The starting design is a 126-residue nanobody modelled against GTP-dependent dephospho-CoA kinase, with CDR3 running alongside a target strand and CDR1 and CDR2 resting on the neighbouring helix. All structures and outcomes described here are computed predictions, not measurements.

Target sequence: MLVLPEELREKLKKPFGKVYKTLPDIDGDIVTVGDIVTKTAIENNIIPKLSIFDLKTRRNIPVKINHVFKKVIKVKNPPGCISDEAIESIKYLSTINDRNIALLVDGEEDLLALIVIKYFPIGTYVLYGQPDEGIVVLKINKKLKQEIEEILKQFKKI

Starting design: QVQLVESGGGLVQPGGSLRLSCAASGSIIGELPMGWYRQAPGKQRELVAHILTARLIRYADSVKGRFTISRDNAKNTVYLQMNSLKPEDTAVYYCNELLFFDANEIVPYVTEYQSWGQGTQVTVSS

In silico complex, binder last:
Amino acid sequence: MLVLPEELREKLKKPFGKVYKTLPDIDGDIVTVGDIVTKTAIENNIIPKLSIFDLKTRRNIPVKINHVFKKVIKVKNPPGCISDEAIESIKYLSTINDRNIALLVDGEEDLLALIVIKYFPIGTYVLYGQPDEGIVVLKINKKLKQEIEEILKQFKKI
Amino acid sequence: QVQLVESGGGLVQPGGSLRLSCAASGSIIGELPMGWYRQAPGKQRELVAHILTARLIRYADSVKGRFTISRDNAKNTVYLQMNSLKPEDTAVYYCNELLFFDANEIVPYVTEYQSWGQGTQVTVSS
């Protein structure tokens, strides 16, 4: 289990990619992190390779995603954490050719974008919401993977 | 489309062992969450073990410590090693892919979208 130290919270508020009001044209595999960005992608006839979103949003403020995923994998990921089962699932999903898969998170999913960047291939697009600003779109590259590795090293291991 | 064939069942005495095999064709089984189910006469089909990776394996409480699920991606096969068999393990055993995989628990309910093979009979009797 990786635990986010308080001193990293401000650093992680800075977006790791360009922020868009509407989805740009994307040529490549897409991983979405968050239920709103996943809904937006699907409504624009984009089916992600992997969609990561939480179960909690469906219980508190339901976001209806009118879509049938090929497979659903459910993991627990406590707030402020990156769980071992989330890491193992994302690492596994980065190695398969399938698409249209949901990773349903019991807890919080936002930190899992870091794990997607770590394990998914260079050239993969990662989309996540930036509150009140739009959608962050990043393309995984070598520099970003190196930056994410340095960030993950600062997490507390328990 | 995955086609699955169960084998390895038989008649065994209490305390005995069996190894079930689930052979797949048409798809790479290593890209699928997989499970072993069983159905005793007059009972609902229940999930007893499931696997995503070697580190993401769960068992029903009734079989924990006695059964071991594994997969061999090179042979496109999933196994169920059953040890210390009891009469209550008597059932037809089925393998299937899971449309829903929970990393923390076995969900005993079968999804309505699955199709089933013939299964393999396991009978534990004196």
């Amino acid at each position: 289990m990786l635990v986010l130290p308080e001193e990293l919270r401000e650093k992680l508020k800075k977006p790791f990619g360009k922020v868009y009001k509407t989805l740009p044209d994307i040529d490549g595999d897409i991983v979405t992190v968050g239920d709103i960005v996943t809904k937006t992608a699907i409504e624009n006839n984009i089916i992600p390779k992997l969609s990561i979103f939480d179960l909690k949003t469906r219980r508190n403020i339901p976001v209806k995603i009118n879509h049938v995923f090929k497979k659903v994998i459910k993991v627990k990921n406590p707030p402020g954490c990156i769980s071992d089962e989330a890491i193992e699932s994302i690492k596994y999903l980065s190695t398969i050719n399938d698409r249209n898969i949901a990773l349903l998170v019991d807890g919080e999913e936002d930190l899992l974008a870091l794990i997607v960047i770590k394990y998914f291939p260079i050239g993969t697009y990662v989309l996540y919401g930036q509150p009140d600003e739009g959608i962050v779109v990043l393309k995984i590259n070598k520099k970003l993977k190196q930056e994410i590795e340095e960030i993950l090293k600062q997490f507390k291991k328990i | 489309q995955v086609q699955l064939v169960e084998s390895g069942g038989g008649l065994v005495q209490p305390g005995g062992s069996l190894r079930l095999s689930c052979a797949a064709s048409g798809s790479i089984i290593g890209e699928l969450p997989m499970g072993w189910y069983r159905q005793a006469p007059g009972k609902q089909r229940e999930l007893v073990a499931h696997i995503l990776t070697a580190r993401l394996i769960r068992y029903a409480d009734s079989v924990k410590g006695r059964f071991t699920i594994s997969r061999d991606n090179a042979k496109n096969t999933v196994y169920l090693q059953m040890n210390s068999l009891k009469p209550e393990d008597t059932a037809v055993y089925y393998c299937n892919e899971l449309l829903f995989f929970d990393a923390n628990e076995i969900v005993p309910y079968v999804t309505e979208y699955q199709s089933w093979g013939q299964g393999t009979q396991v009978t534990v009797s004196s």

Numbering is sequential along each chain, not by an antibody scheme. Binder L99, F101 and A103 pair their backbones with target V72 and K74, flanked by salt bridges from binder E97 to target K71 and binder D102 to target K74. Binder L52, T53, R55 and L56 cover the helix face bearing target E85, E88 and Y92.

## Design 1: L56Y

For the L56Y variant, predicted binding deteriorates sharply. Binder L56 lies against target E85 and E88, whereas the tyrosine variant finds no reliable pose. The ring may be too large for this site, and the starting design remains the current lead.

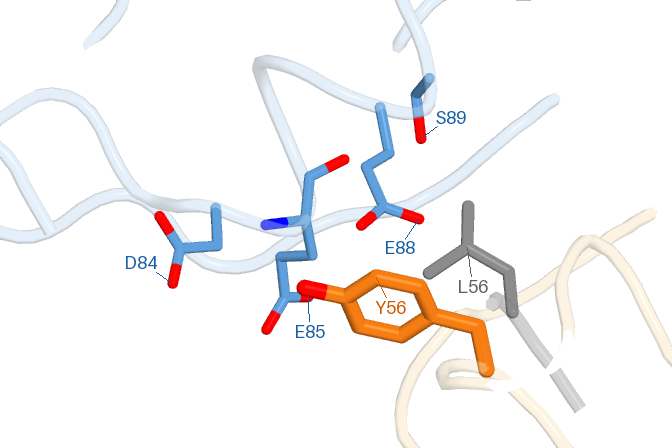
L56Y beside target D84, E85, E88 and S89, with the old side chain gray, the new one orange and target residues blue. Only one of the repeated predictions is pictured each time, with dashes for its possible hydrogen bonds; some don't hold up in repeat predictions, and the text doesn't count them.

## Design 2: E97Y

If E97Y is made, the binder is expected to bind far worse. Tyrosine cannot reproduce the glutamate's salt bridge to target K71, and the complex becomes uncertain. Lost charge and added bulk could both contribute.

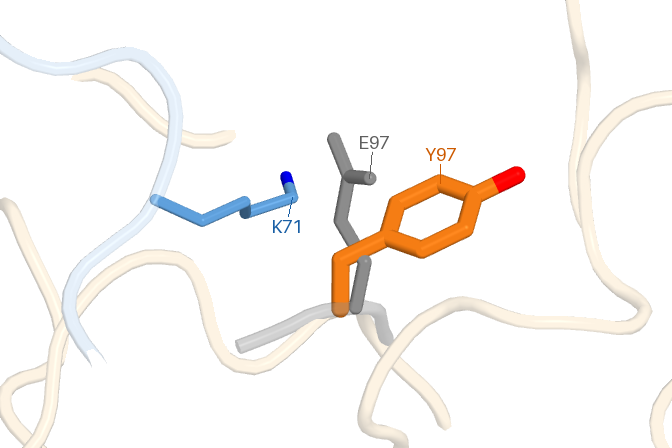
E97Y laid onto the earlier design's pose, with target K71.

## Design 3: E31D

Given E31D, modelled binding drops steeply. Like the glutamate, aspartate makes a backbone hydrogen bond to target Y92 and touches I96, and it no longer sits near the like-charged target D98. The pose shifts, but these local contacts do not explain the loss.

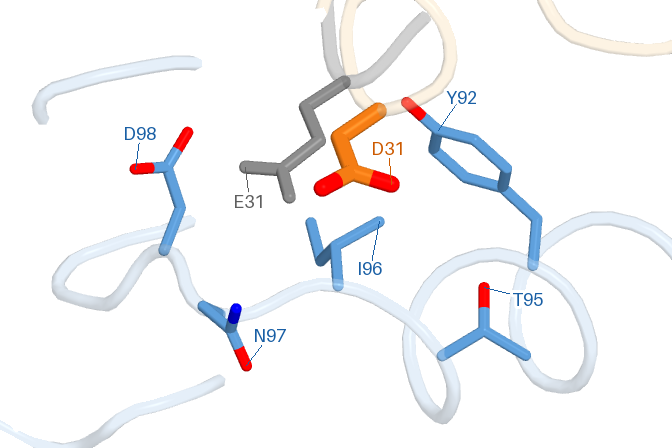
E31D with target Y92, T95, I96, N97 and D98.

## Design 4: G30W

With G30W in place, predicted binding rises, and this design becomes the current lead. Glycine and tryptophan both only graze target Y92 here, so no new contact accounts for the gain. Replacing a flexible glycine may help to settle CDR1.

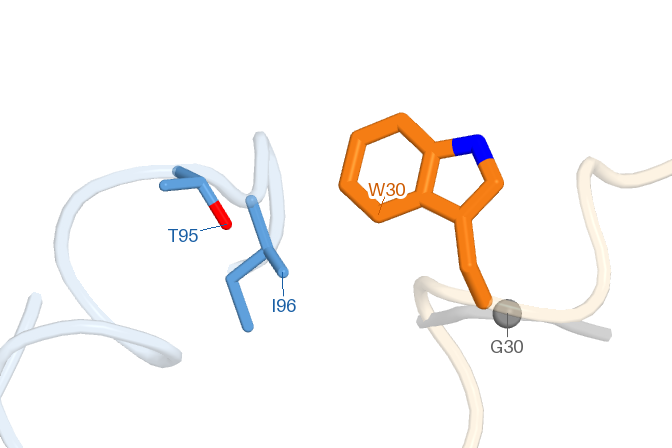
G30W with target T95 and I96.

## Design 5: F100W

F100W is predicted to reduce affinity. In the current lead, binder F100 touches target R59, N60, V72 and K74. Tryptophan keeps V72 and reaches target L104 but gives up the others, suggesting that the larger ring sits differently.

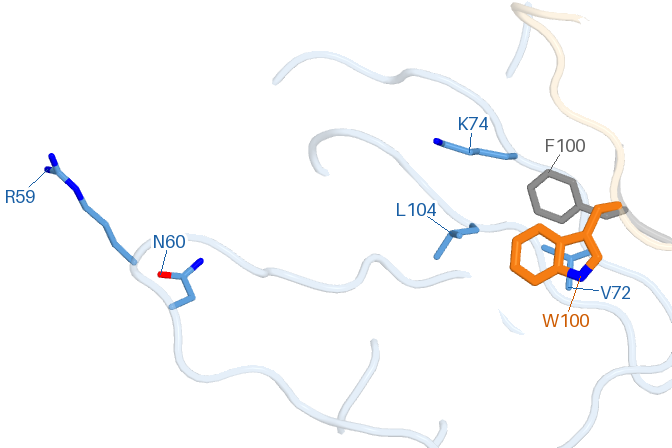
F100W among target R59, N60, V72, K74 and L104.

## Design 6: L98F

With L98F, computed affinity falls greatly. Binder L98 merely brushes target K71, yet the variant cannot be placed with confidence. The ring perhaps disturbs CDR3 just before the segment that pairs with the target strand.

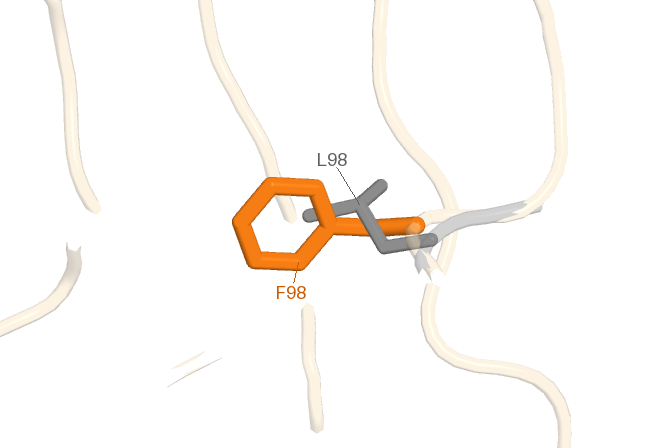
L98F laid onto the earlier design's pose, with no target residue near enough to draw.

## Design 7: E31Q

For the E31Q variant, binding is predicted to improve. The backbone hydrogen bond to target Y92 and the packing on I96 persist. Glutamine removes a negative charge in the region of target D98 while keeping the length that aspartate lacks, which may explain their opposite outcomes. E31Q joins G30W in the current lead.

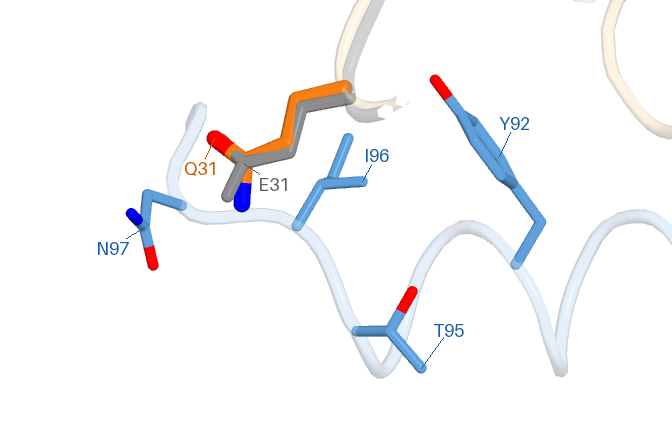
E31Q with target Y92, T95, I96 and N97.

## Design 8: Y113K

If Y113K is made, the binder is expected to bind worse. Neither residue makes a lasting contact with the target, so the interface offers no explanation, although the tyrosine might support the shape of CDR3.

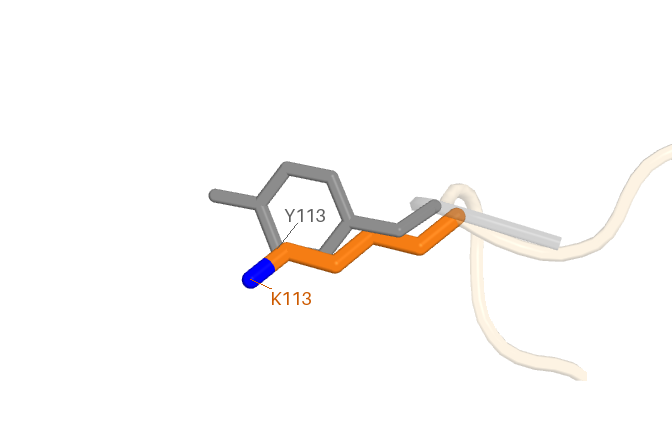
Y113K, with no target residue near enough to draw.

## Design 9: W30F

Given W30F, modelled binding drops. In the current lead, binder W30 now lies against target T95 and hydrogen bonds through its backbone to Y92. Phenylalanine only skims Y92, suggesting that the smaller ring holds the loop against the helix less well.

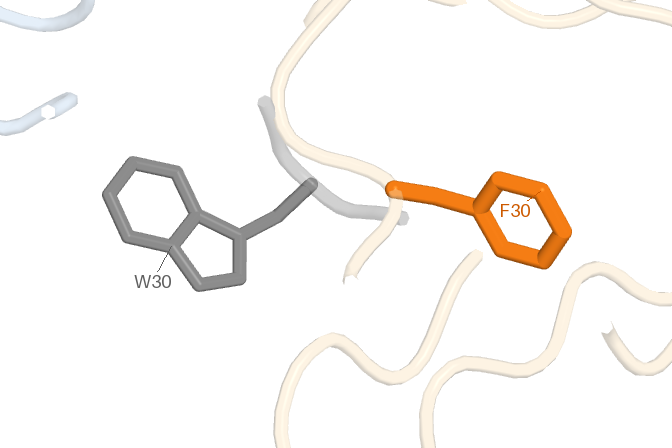
W30F, with the old binder laid onto the new pose and no target residue near enough to draw.

## Design 10: R55K

With R55K in place, predicted binding stays about level. Lysine still rests on target E88 but lacks the arginine's salt bridge to it, so that bridge seems to contribute little. The current lead retains R55.

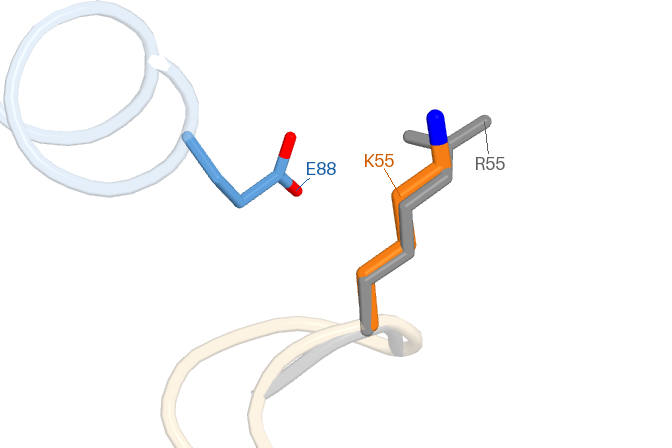
R55K with target E88.

## Design 11: L56H

L56H is predicted to be strongly affinity-reducing. The leucine's contacts with target E85 and E88 give way to an unresolved pose. As with tyrosine, a flat, more polar ring appears to substitute poorly for an aliphatic side chain.

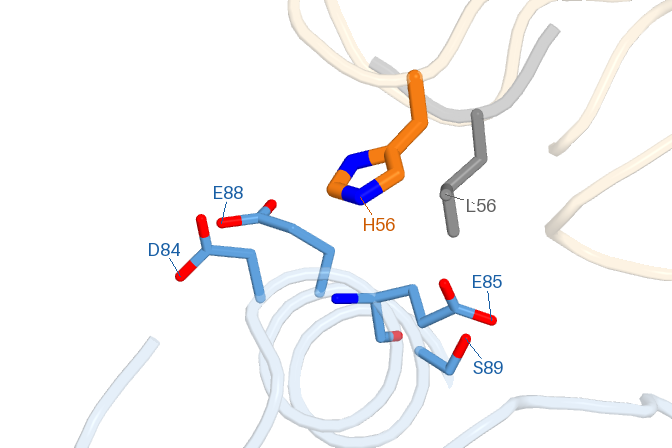
L56H with target D84, E85, E88 and S89.

## Design 12: L99Q

With L99Q, computed affinity stays roughly where it was. The hydrogen bond to target V72 runs between backbones and survives, which probably explains the tolerance. Binder L98 gains a backbone hydrogen bond to target K71 without evident benefit, and the mutation is not carried forward.

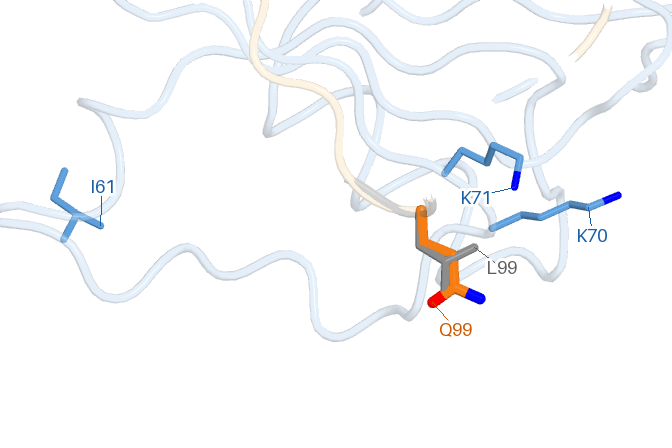
L99Q with target I61, K70 and K71.

## Design 13: L56V

For the L56V variant, predicted binding deteriorates severely. The shorter valine touches target E88 but no longer reaches E85. Binder L52 also leaves target I73, and binder T53 loses both its packing and its hydrogen bond with E88. Leucine thus seems to seat much of CDR2, a role that hydrophobicity alone does not fill.

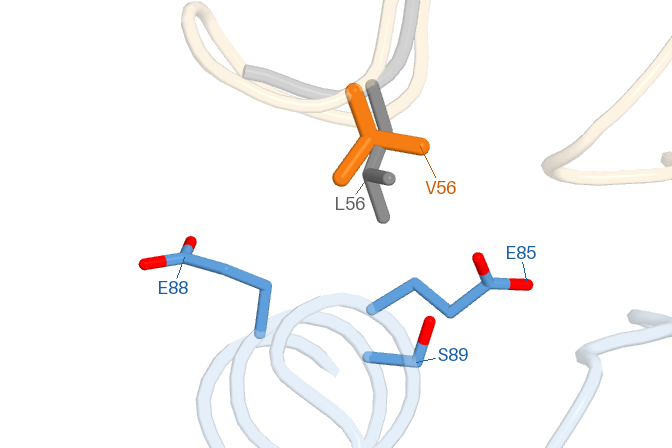
L56V with target E85, E88 and S89.

## Design 14: L52I

If L52I is made, the binder is expected to bind far worse. Binder L52 spans target I73 on the strand and Y92 on the helix, while its isomer yields no dependable pose. Since their size is the same, branching nearer the backbone is the likely difficulty.

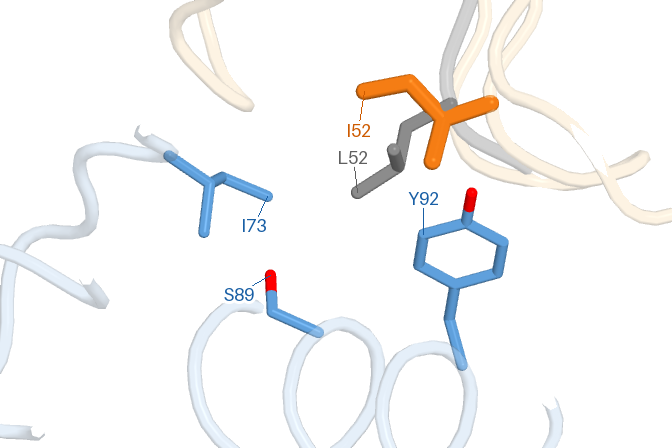
L52I with target I73, S89 and Y92.

## Design 15: P33I

Given P33I, modelled binding rises, and the mutation enters the current lead. Proline rests on target K71, whereas isoleucine only lightly touches K71 and I73. Binder Q31 gains a backbone hydrogen bond to K71 as binder L32 loses one to target Y92. The benefit may therefore come from CDR1 rearranging once the proline ring is gone.

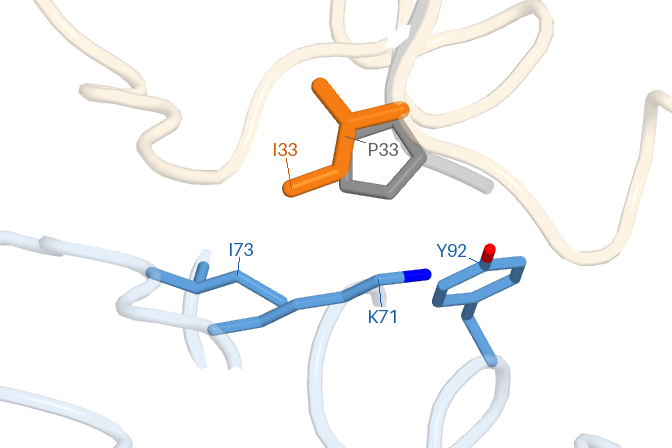
P33I with target K71, I73 and Y92.

## Design 16: E97K

With E97K in place, predicted binding falls. The salt bridge to target K71 disappears, the new lysine finds no stable partner, and binder Q31 loses its hydrogen bond to target N97. Together with E97Y, this suggests that the position needs a negative charge.

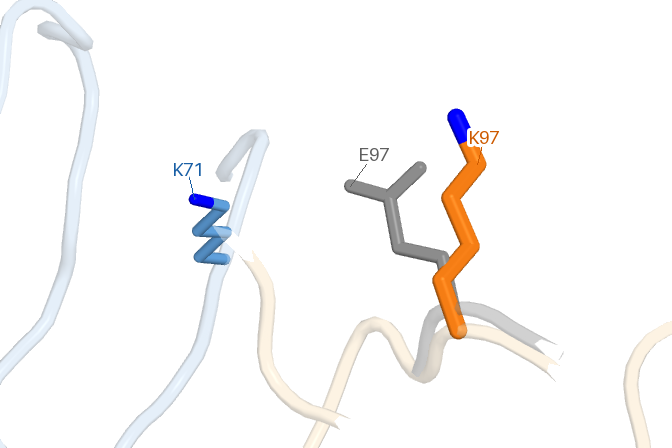
E97K with target K71.

## Design 17: F100L

F100L is predicted to lower affinity. Leucine retains the phenylalanine's contact with target V72 but not K74. Binder I33 gains packing on target I73 and Y92, and binder L52 on target S89, but binder W30 and Q31 lose hydrogen bonds to target Y92 and N97, respectively. Both replacements of F100 give up K74, which points to the value of that contact.

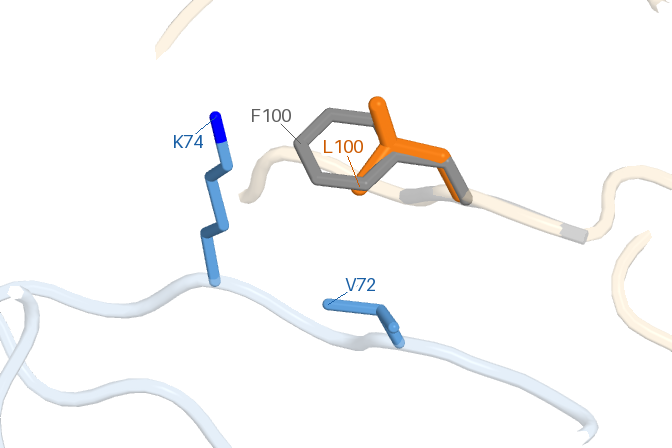
F100L with target V72 and K74.

## Design 18: A103R

With A103R, computed affinity falls sharply. Arginine preserves the backbone pairing with target K74 and the contact with E85, but loses the alanine's packing on V75, and the pose shifts. Its bulk probably outweighs any attraction to the acidic E85.

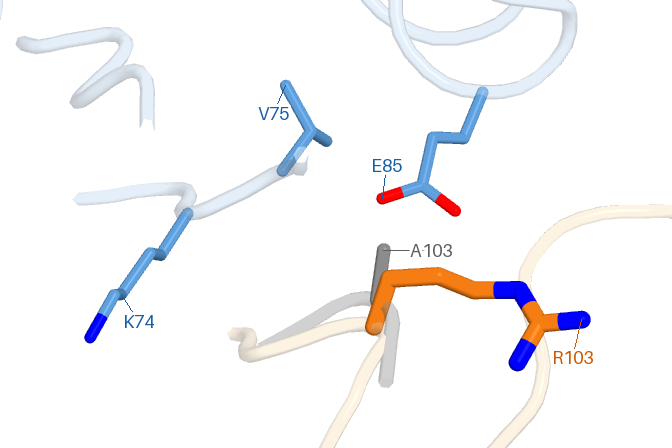
A103R with target K74, V75 and E85.

## The final design

The best design combines G30W, E31Q and P33I, all in CDR1. Its interface is modelled with confidence, and it is predicted to bind far better than the starting design.

Final design: QVQLVESGGGLVQPGGSLRLSCAASGSIIWQLIMGWYRQAPGKQRELVAHILTARLIRYADSVKGRFTISRDNAKNTVYLQMNSLKPEDTAVYYCNELLFFDANEIVPYVTEYQSWGQGTQVTVSS

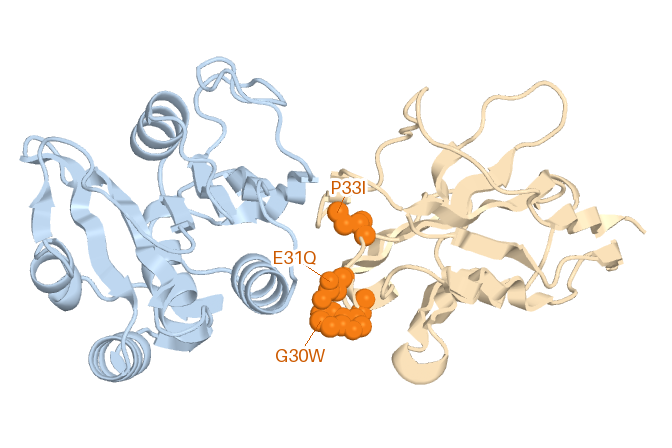
The whole final complex, with the target pale blue, the binder pale orange and side chains that differ from the start as orange spheres.

Against this target, the predictions favor a CDR3 whose backbone pairs with target V72 and K74 through binder positions 99, 101 and 103. Around that pairing, they favor an acid at 97 facing target K71, phenylalanine at 100 over V72 and K74, and a small residue at 103 beside V75. In CDR2, leucines at 52 and 56 appear to supply the shape that fits target I73 and the helix. CDR1 does best with tryptophan at 30, neutral glutamine at 31 and isoleucine in place of proline at 33.

Binder position 55 tolerates lysine, and 99 tolerates glutamine. The predictions argue against rings or valine at 56, isoleucine at 52, aspartate at 31, loss of the acid at 97, added bulk at 98 or 103, and lysine at 113.